# Substitutions in a nanobody modelled against a DUF3783 protein

The target is a DUF3783 domain-containing protein from Shuttleworthia.

Target sequence: MTRKLLLFCVDQDRLREIRRLAQRMDIEVVRIERPGYWQKLGYLAKMTGFTEESRVYMGAEFPEEMMLMVGFGSRDLDWFLAAWKETGLPPVRLKAMATQTNLQWSPVALFQELFEEDRQMRFGS

Starting nanobody, numbered sequentially along the chain: QVQLQESGGGLVQAGGSLRLSCAASGSDVKYYAYGWYRQAPGKEREQVAGIRLDGDTYYADSVKGRFTISRDNDTVYLQMNSLKPEDTAVYYCAAKNLLFPKRGGSGAYWGQGTQVTVSS

Predicted starting complex, target first:
């Protein structure tokens, strides 16, 4: 199982920094472009068993970056988070582990859930 | 599947300090985000501090500069300095798993609370 990072709404400088870290750890980085924001996350991760959606996303870009960690076990997560901290790079605030359930979601659906949960944690409303 | 137990409350004079602890047990508790909340008699519960997995913290304006939240793998702390009578409340620890989102949001786990009383 190949470990991947799906990145959303990241600029070129941020993408370059994340790729540098991921290369040292043998993690594949995939930047997802807006037209793909209706696709299933599993399809975007190039996993078998996911069909392509015919719709093309034409909406606004997300208001902030998001990262999905695909193919990570618990040891991979600990290793990756520690390595990220050592770089001094700002963390990606909206991040999640891929699961059998959320791989069926679109980036739009994932972003809505992560953004709302994080907002509630930061004294929401 | 997660249980939270607060401790460290008590009676203290105005200007004093207390340190609250929240012991978390259960699966994956080191990956949770945590918050400290308080509820005074006749008032609504309010969040006073929060801390994310990556270490980012935030505070209510009423406690900024006086309270400090911190964490290790299974314990969250609230250092409360320069205490005022207005800080008198039951303090609650809350936890959320932000890495495994669910449709419609995840519920939070809550502790039973610890009483803090600040006398003049």
């Amino acid at each position: 199982m190949t470990r991947k990072l799906l990145l959303f709404c990241v600029d070129q400088d941020r993408l370059r920094e994340i790729r540098r870290l991921a290369q040292r750890m043998d993690i594949e980085v995939v930047r997802i472009e807006r037209p793909g924001y209706w696709q299933k996350l599993g399809y975007l991760a190039k996993m078998t068993g996911f069909t392509e959606e015919s719709r093309v996303y034409m909406g606004a870009e997300f208001p902030e970056e998001m990262m999905l960690m695909v193919g990570f076990g618990s040891r991979d997560l600990d290793w990756f988070l520690a390595a990220w901290k050592e770089t001094g790079l700002p963390p990606v605030r909206l991040k999640a582990m891929a699961t059998q359930t959320n791989l069926q979601w679109s980036p739009v659906a994932l972003f809505q859930e992560l953004f709302e949960e994080d907002r509630q944690m930061r004294f929401g409303s | 599947q997660v249980q939270l137990q607060e401790s460290g409350g008590g009676l203290v004079q105005a200007g004093g300090s207390l340190r609250l602890s929240c012991a978390a047990s259960g699966s994956d508790v080191k990956y949770y985000a945590y918050g400290w909340y308080r509820q005074a008699p006749g008032k609504e519960r309010e969040q006073v501090a929060g801390i994310r997995l990556d270490g980012d913290t935030y505070y209510a304006d009423s406690v900024k500069g006086r309270f400090t939240i911190s964490r290790d793998n299974d314990t969250v702390y609230l250092q409360m300095n320069s205490l005022k009578p207005e800080d008198t409340a039951v303090y609650y620890c809350a936890a959320k798993n932000l890495l495994f989102p669910k449709r419609g949001g995840s519920g939070a786990y809550w502790g039973q609370g610890t009483q803090v009383t600040v006398s003049s």

All structures are modelled, so every effect on binding is a prediction rather than a measurement.

## 1. Positions 98 and 101

Changing binder leucine 98 to alanine and proline 101 to aspartate, both in CDR3, gives a variant far inferior to the start by the score. Leu98 lay against target Glu117 and Met121, and Pro101 against target Ala96, Trp105 and Leu114. Neither replacement keeps these contacts, and binder Lys96 loses its salt bridge to target Glu117. Lost nonpolar packing probably contributes.

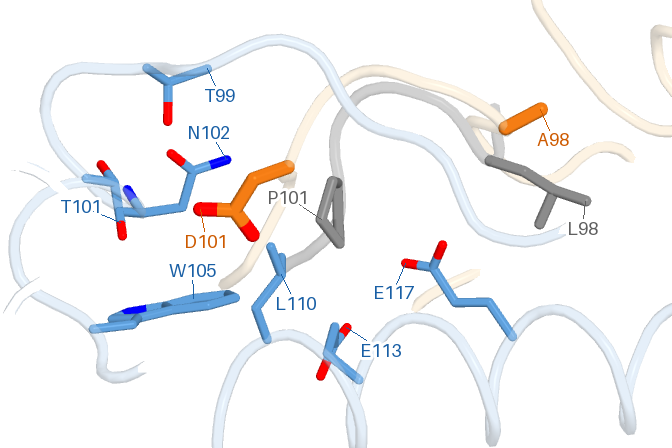
Proline 101 to aspartate and leucine 98 to alanine near target Trp105 and Glu117, with old side chains gray, new ones orange and target residues blue. Each close-up shows one of several predicted models, with close polar atoms joined by dashes; the description keeps to bonds found in a majority of the models.

## 2. Positions 31 and 105

With tyrosine 31 to asparagine in CDR1 and glycine 105 to leucine in CDR3, the binder is again far inferior. Tyr31 covered target Leu77 and hydrogen-bonded to target Asp78, whereas the smaller asparagine only grazes them. Binder residues 104 to 106 also lose their backbone hydrogen bonds to target Glu113 and Glu117.

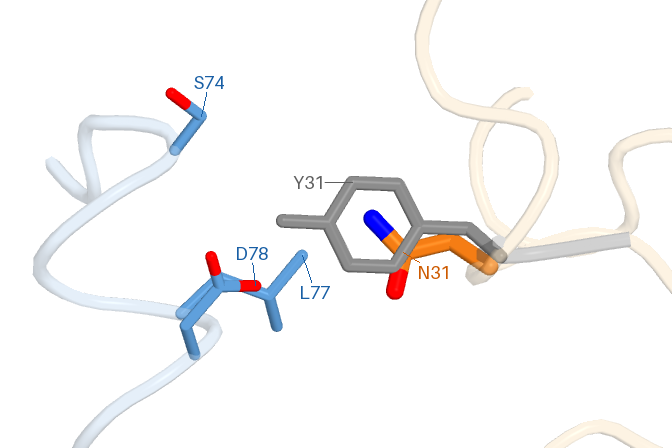
Tyrosine 31 to asparagine beside target Leu77 and Asp78.

## 3. Positions 58 and 59

Two CDR2 substitutions, tyrosine 58 to serine and tyrosine 59 to glutamate, leave the score essentially unchanged and are not retained. Ser58 still meets target Arg122 and Phe123 and adds a hydrogen bond to the latter's backbone, perhaps compensating for the ring. Position 59 remains peripheral.

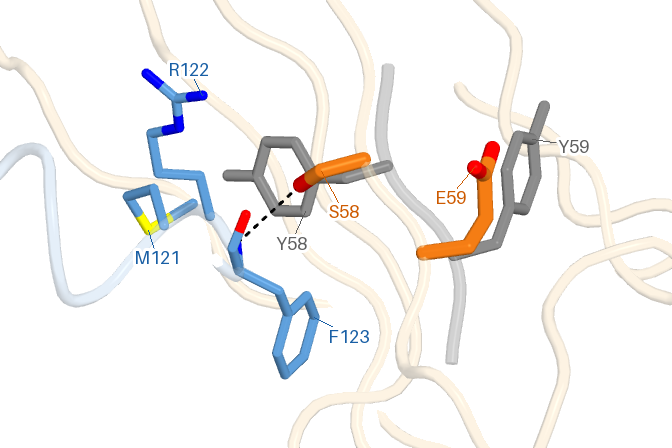
Tyrosine 58 to serine and tyrosine 59 to glutamate near target Arg122 and Phe123.

## 4. Positions 100 and 105

The CDR3 variant with phenylalanine 100 to tyrosine and glycine 105 to serine is about level with the start, which stays in place. Tyr100 preserves the ring's contact with target Met97 and Thr99. The Lys96 salt bridge and the backbone bonds from binder residues 104 to 106 disappear, suggesting that their loss alone does not explain the earlier declines.

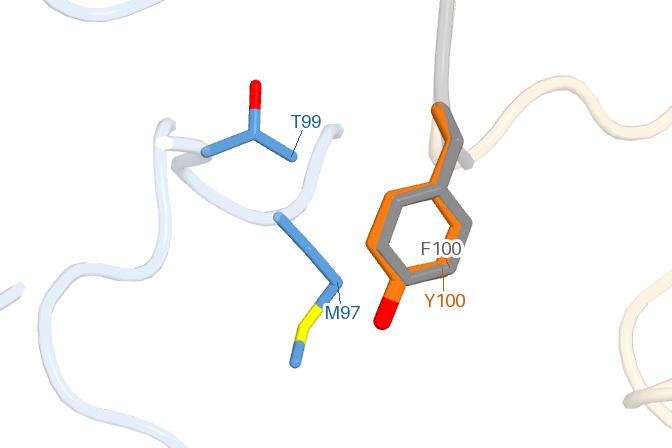
Phenylalanine 100 to tyrosine beside target Met97 and Thr99.

## 5. Positions 34 and 59

Tyrosine 34 to leucine in CDR1, paired with tyrosine 59 to leucine, makes the binder inferior by the score. Position 34 only brushes target Met121 before and after, and position 59 loses a marginal contact with target Phe123. These small differences do not explain the result.

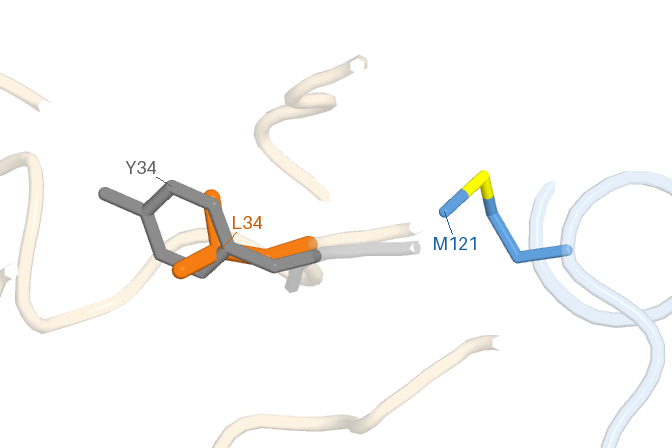
Tyrosine 34 to leucine near target Met121.

## 6. Positions 58 and 99

Substituting tyrosine 58 to arginine and CDR3 leucine 99 to valine also yields an inferior variant. Arg58 gives up packing against target Arg122 and Phe123 and approaches target Arg93, where like charges may repel. Val99 keeps the backbone hydrogen bond to target Met97, but its shorter side chain contacts target Ala96 instead of Lys95.

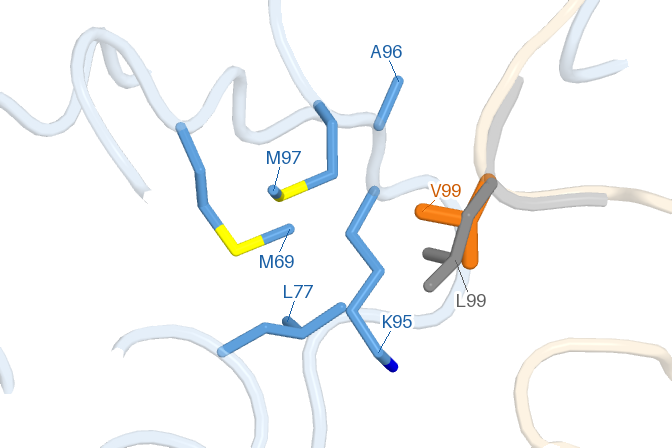
Leucine 99 to valine beside target Lys95, Ala96 and Met97.

## 7. Positions 101 and 102

When CDR3 takes proline 101 to tyrosine and lysine 102 to serine, the result is far inferior. Tyr101 reaches target Glu113, Leu114 and Glu117 and forms new backbone hydrogen bonds, but abandons target Ala96 and Trp105. Ser102 meets target Thr101, while binder residues 104 to 106 lose their bonds. Compact, rigid proline may fit this surface better.

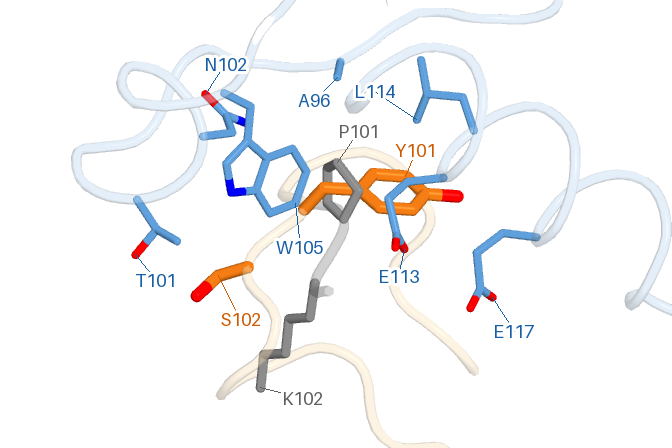
Proline 101 to tyrosine and lysine 102 to serine near target Trp105 and Leu114.

## 8. Positions 101 and 105

Proline 101 to tyrosine, now with glycine 105 to asparagine, is likewise far inferior by the score. The tyrosine contacts target Trp105 and hydrogen-bonds to target Glu113, but the binder shifts, and its Phe100 leaves target Thr99. Every variant lacking Pro101 fares badly, which implicates the proline, although it is never replaced alone.

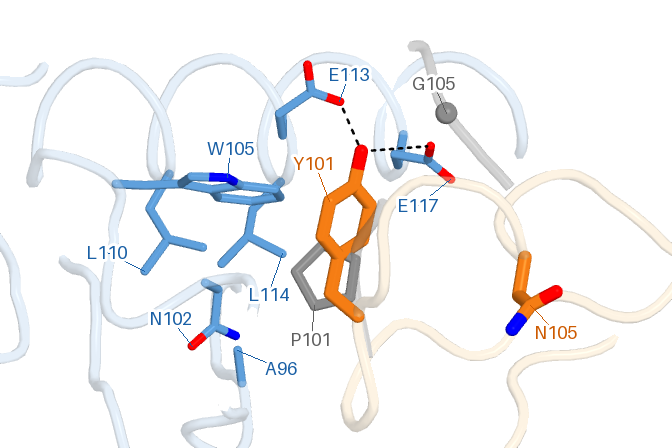
Proline 101 to tyrosine and glycine 105 to asparagine near target Trp105 and Glu113.

## 9. Positions 31 and 35

Tyrosine 31 to phenylalanine and glycine 35 to phenylalanine, both in CDR1, produce a superior variant that becomes the best design so far. Phe31 retains packing against target Leu77 and Asp78, so the tyrosine's hydrogen bond appears dispensable. Phe35 rests on target Met121, which glycine scarcely reached, and binder Asp28 gains a hydrogen bond to target Ser74. Covering the nonpolar methionine plausibly helps, though the substitutions cannot be judged separately.

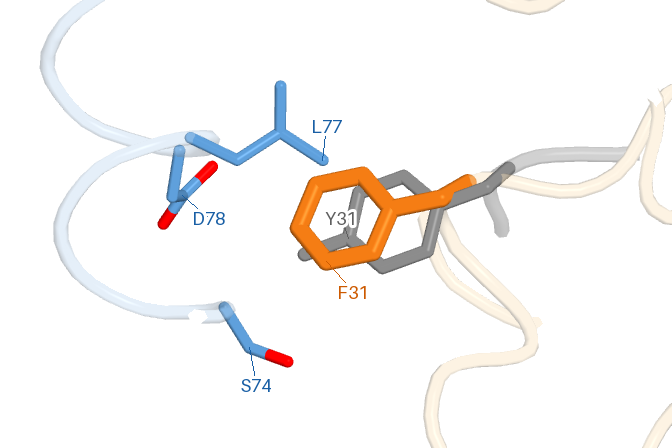
Tyrosine 31 to phenylalanine beside target Leu77 and Asp78.

## 10. Positions 33 and 50

Adding alanine 33 to glycine in CDR1 and glycine 50 to alanine in CDR2 gives a design superior to the best so far, and both are carried forward with the two phenylalanines. The Ala50 methyl group meets target Met121, as does binder Leu98, while position 33 stays marginal. The pair may allow a closer fit around the methionine.

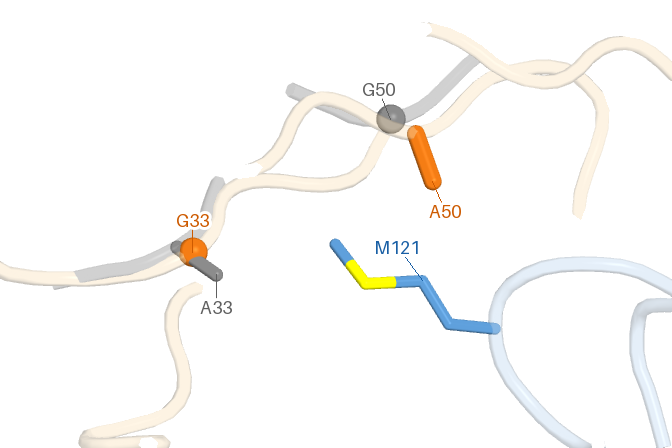
Glycine 50 to alanine and alanine 33 to glycine around target Met121.

## 11. Positions 31 and 98

The variant with phenylalanine 31 to methionine and leucine 98 to phenylalanine is far inferior to the best design so far. Phe31 had come to touch target Leu81 as well as Leu77 and Asp78, and Met31 loses that extra contact. Phe98 keeps leucine's partners, but binder Lys96 loses its salt bridge. Both replacements are hydrophobic, so shape probably matters.

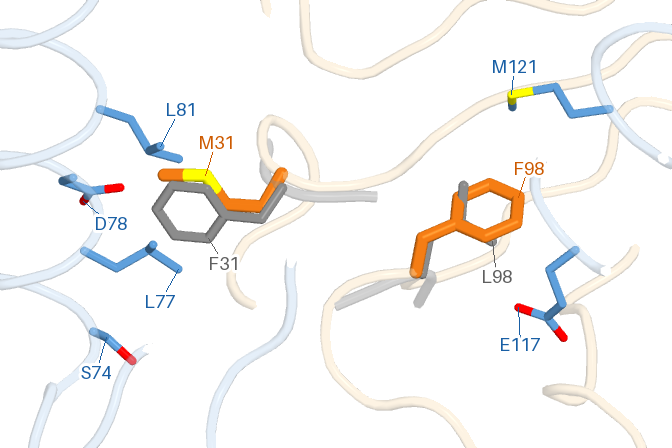
Phenylalanine 31 to methionine and leucine 98 to phenylalanine near target Leu81 and Met121.

## 12. Positions 102 and 106

By the score, lysine 102 to glycine with serine 106 to asparagine is far inferior. Position 102 makes little contact either way, but Asn106 loses the backbone bond to target Glu117. Binder Arg103 also leaves target Trp105, and binder Gly104 releases target Glu113, suggesting a rearranged CDR3.

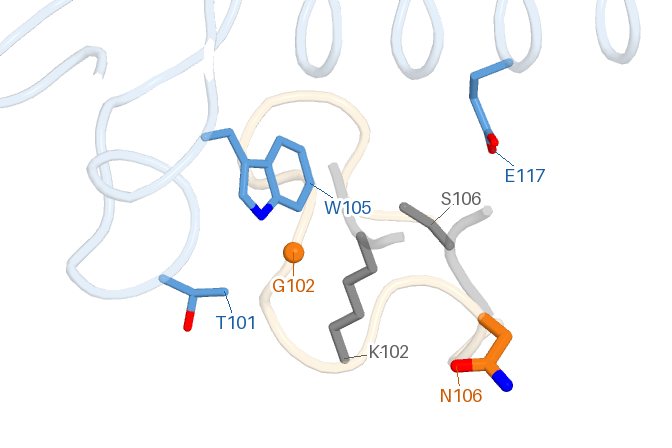
Lysine 102 to glycine and serine 106 to asparagine near target Trp105 and Glu117.

## 13. Positions 51 and 54

In CDR2, isoleucine 51 to tyrosine and aspartate 54 to tryptophan make the design far inferior. Tyr51 finds no stable partner. Trp54 exchanges aspartate's contact with target Pro91 for a largely hydrophobic patch including target Phe80, Leu81 and Trp84. However, the binder moves, separating its Phe31 from target Asp78 and Leu81 and its Asp28 from target Ser74. The new packing may come at the expense of CDR1.

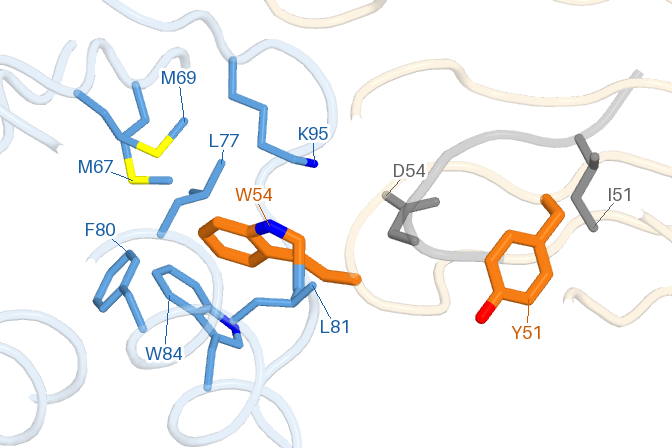
Aspartate 54 to tryptophan and isoleucine 51 to tyrosine, with target Phe80, Leu81 and Trp84.

## 14. Positions 28 and 50

Combining aspartate 28 to phenylalanine with alanine 50 to methionine gives a far inferior variant. Its placement on the target is too uncertain to assign contacts. Phenylalanine cannot reproduce the aspartate's hydrogen bond to target Ser74, and methionine may crowd target Met121, but both explanations are tentative.

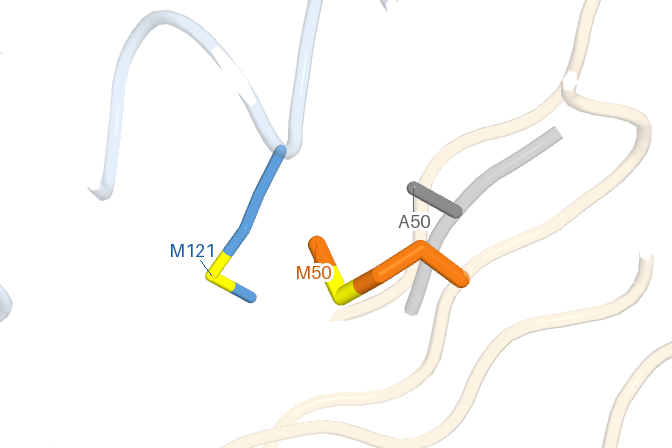
Alanine 50 to methionine near target Met121.

## 15. Positions 31 and 102

Phenylalanine 31 to isoleucine with lysine 102 to tyrosine is far inferior by the score. Neither new residue holds a stable contact, and binder Asp28 and Lys30 lose their bonds to target Ser74 and Asp78. Branched isoleucine may be a poor substitute for a flat ring against this helix.

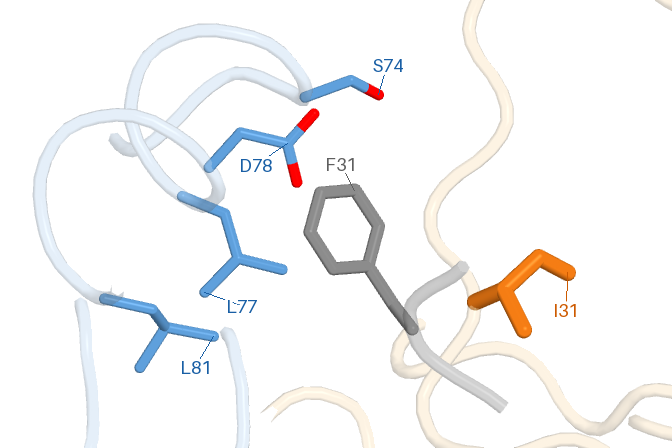
Phenylalanine 31 to isoleucine near target Leu77, Asp78 and Leu81.

## The best design and the target's preferences

Variant 10 is the best overall, carrying Phe31, Gly33, Phe35 and Ala50. It is far superior to the start by the score, and its interface is predicted with confidence.

Final sequence: QVQLQESGGGLVQAGGSLRLSCAASGSDVKFYGYFWYRQAPGKEREQVAAIRLDGDTYYADSVKGRFTISRDNDTVYLQMNSLKPEDTAVYYCAAKNLLFPKRGGSGAYWGQGTQVTVSS

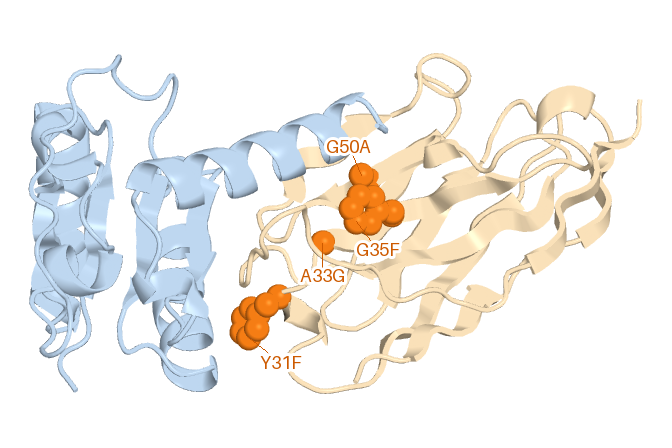
The final complex, with the target pale blue, the binder pale orange and side chains that differ from the start as orange spheres.

The predictions favor an aromatic ring at binder position 31 against target Leu77, Asp78 and Leu81, flanked by binder Asp28 bonding to target Ser74 and binder Lys30 pairing with target Asp78. They also favor nonpolar enclosure of target Met121 by a large Phe35, a small Ala50 and Leu98. In CDR3, they support Leu99 along target Met97, phenylalanine or tyrosine at 100, and Pro101 against target Ala96, Trp105 and Leu114. Position 58 appears to tolerate serine.

Because every substitution is tested in a pair, the cautions are inferences. The predictions argue against nonaromatic residues at binder position 31, replacing Leu98, Pro101 or Lys102, added bulk at 50 or 54, and positive charge at 58 near target Arg93.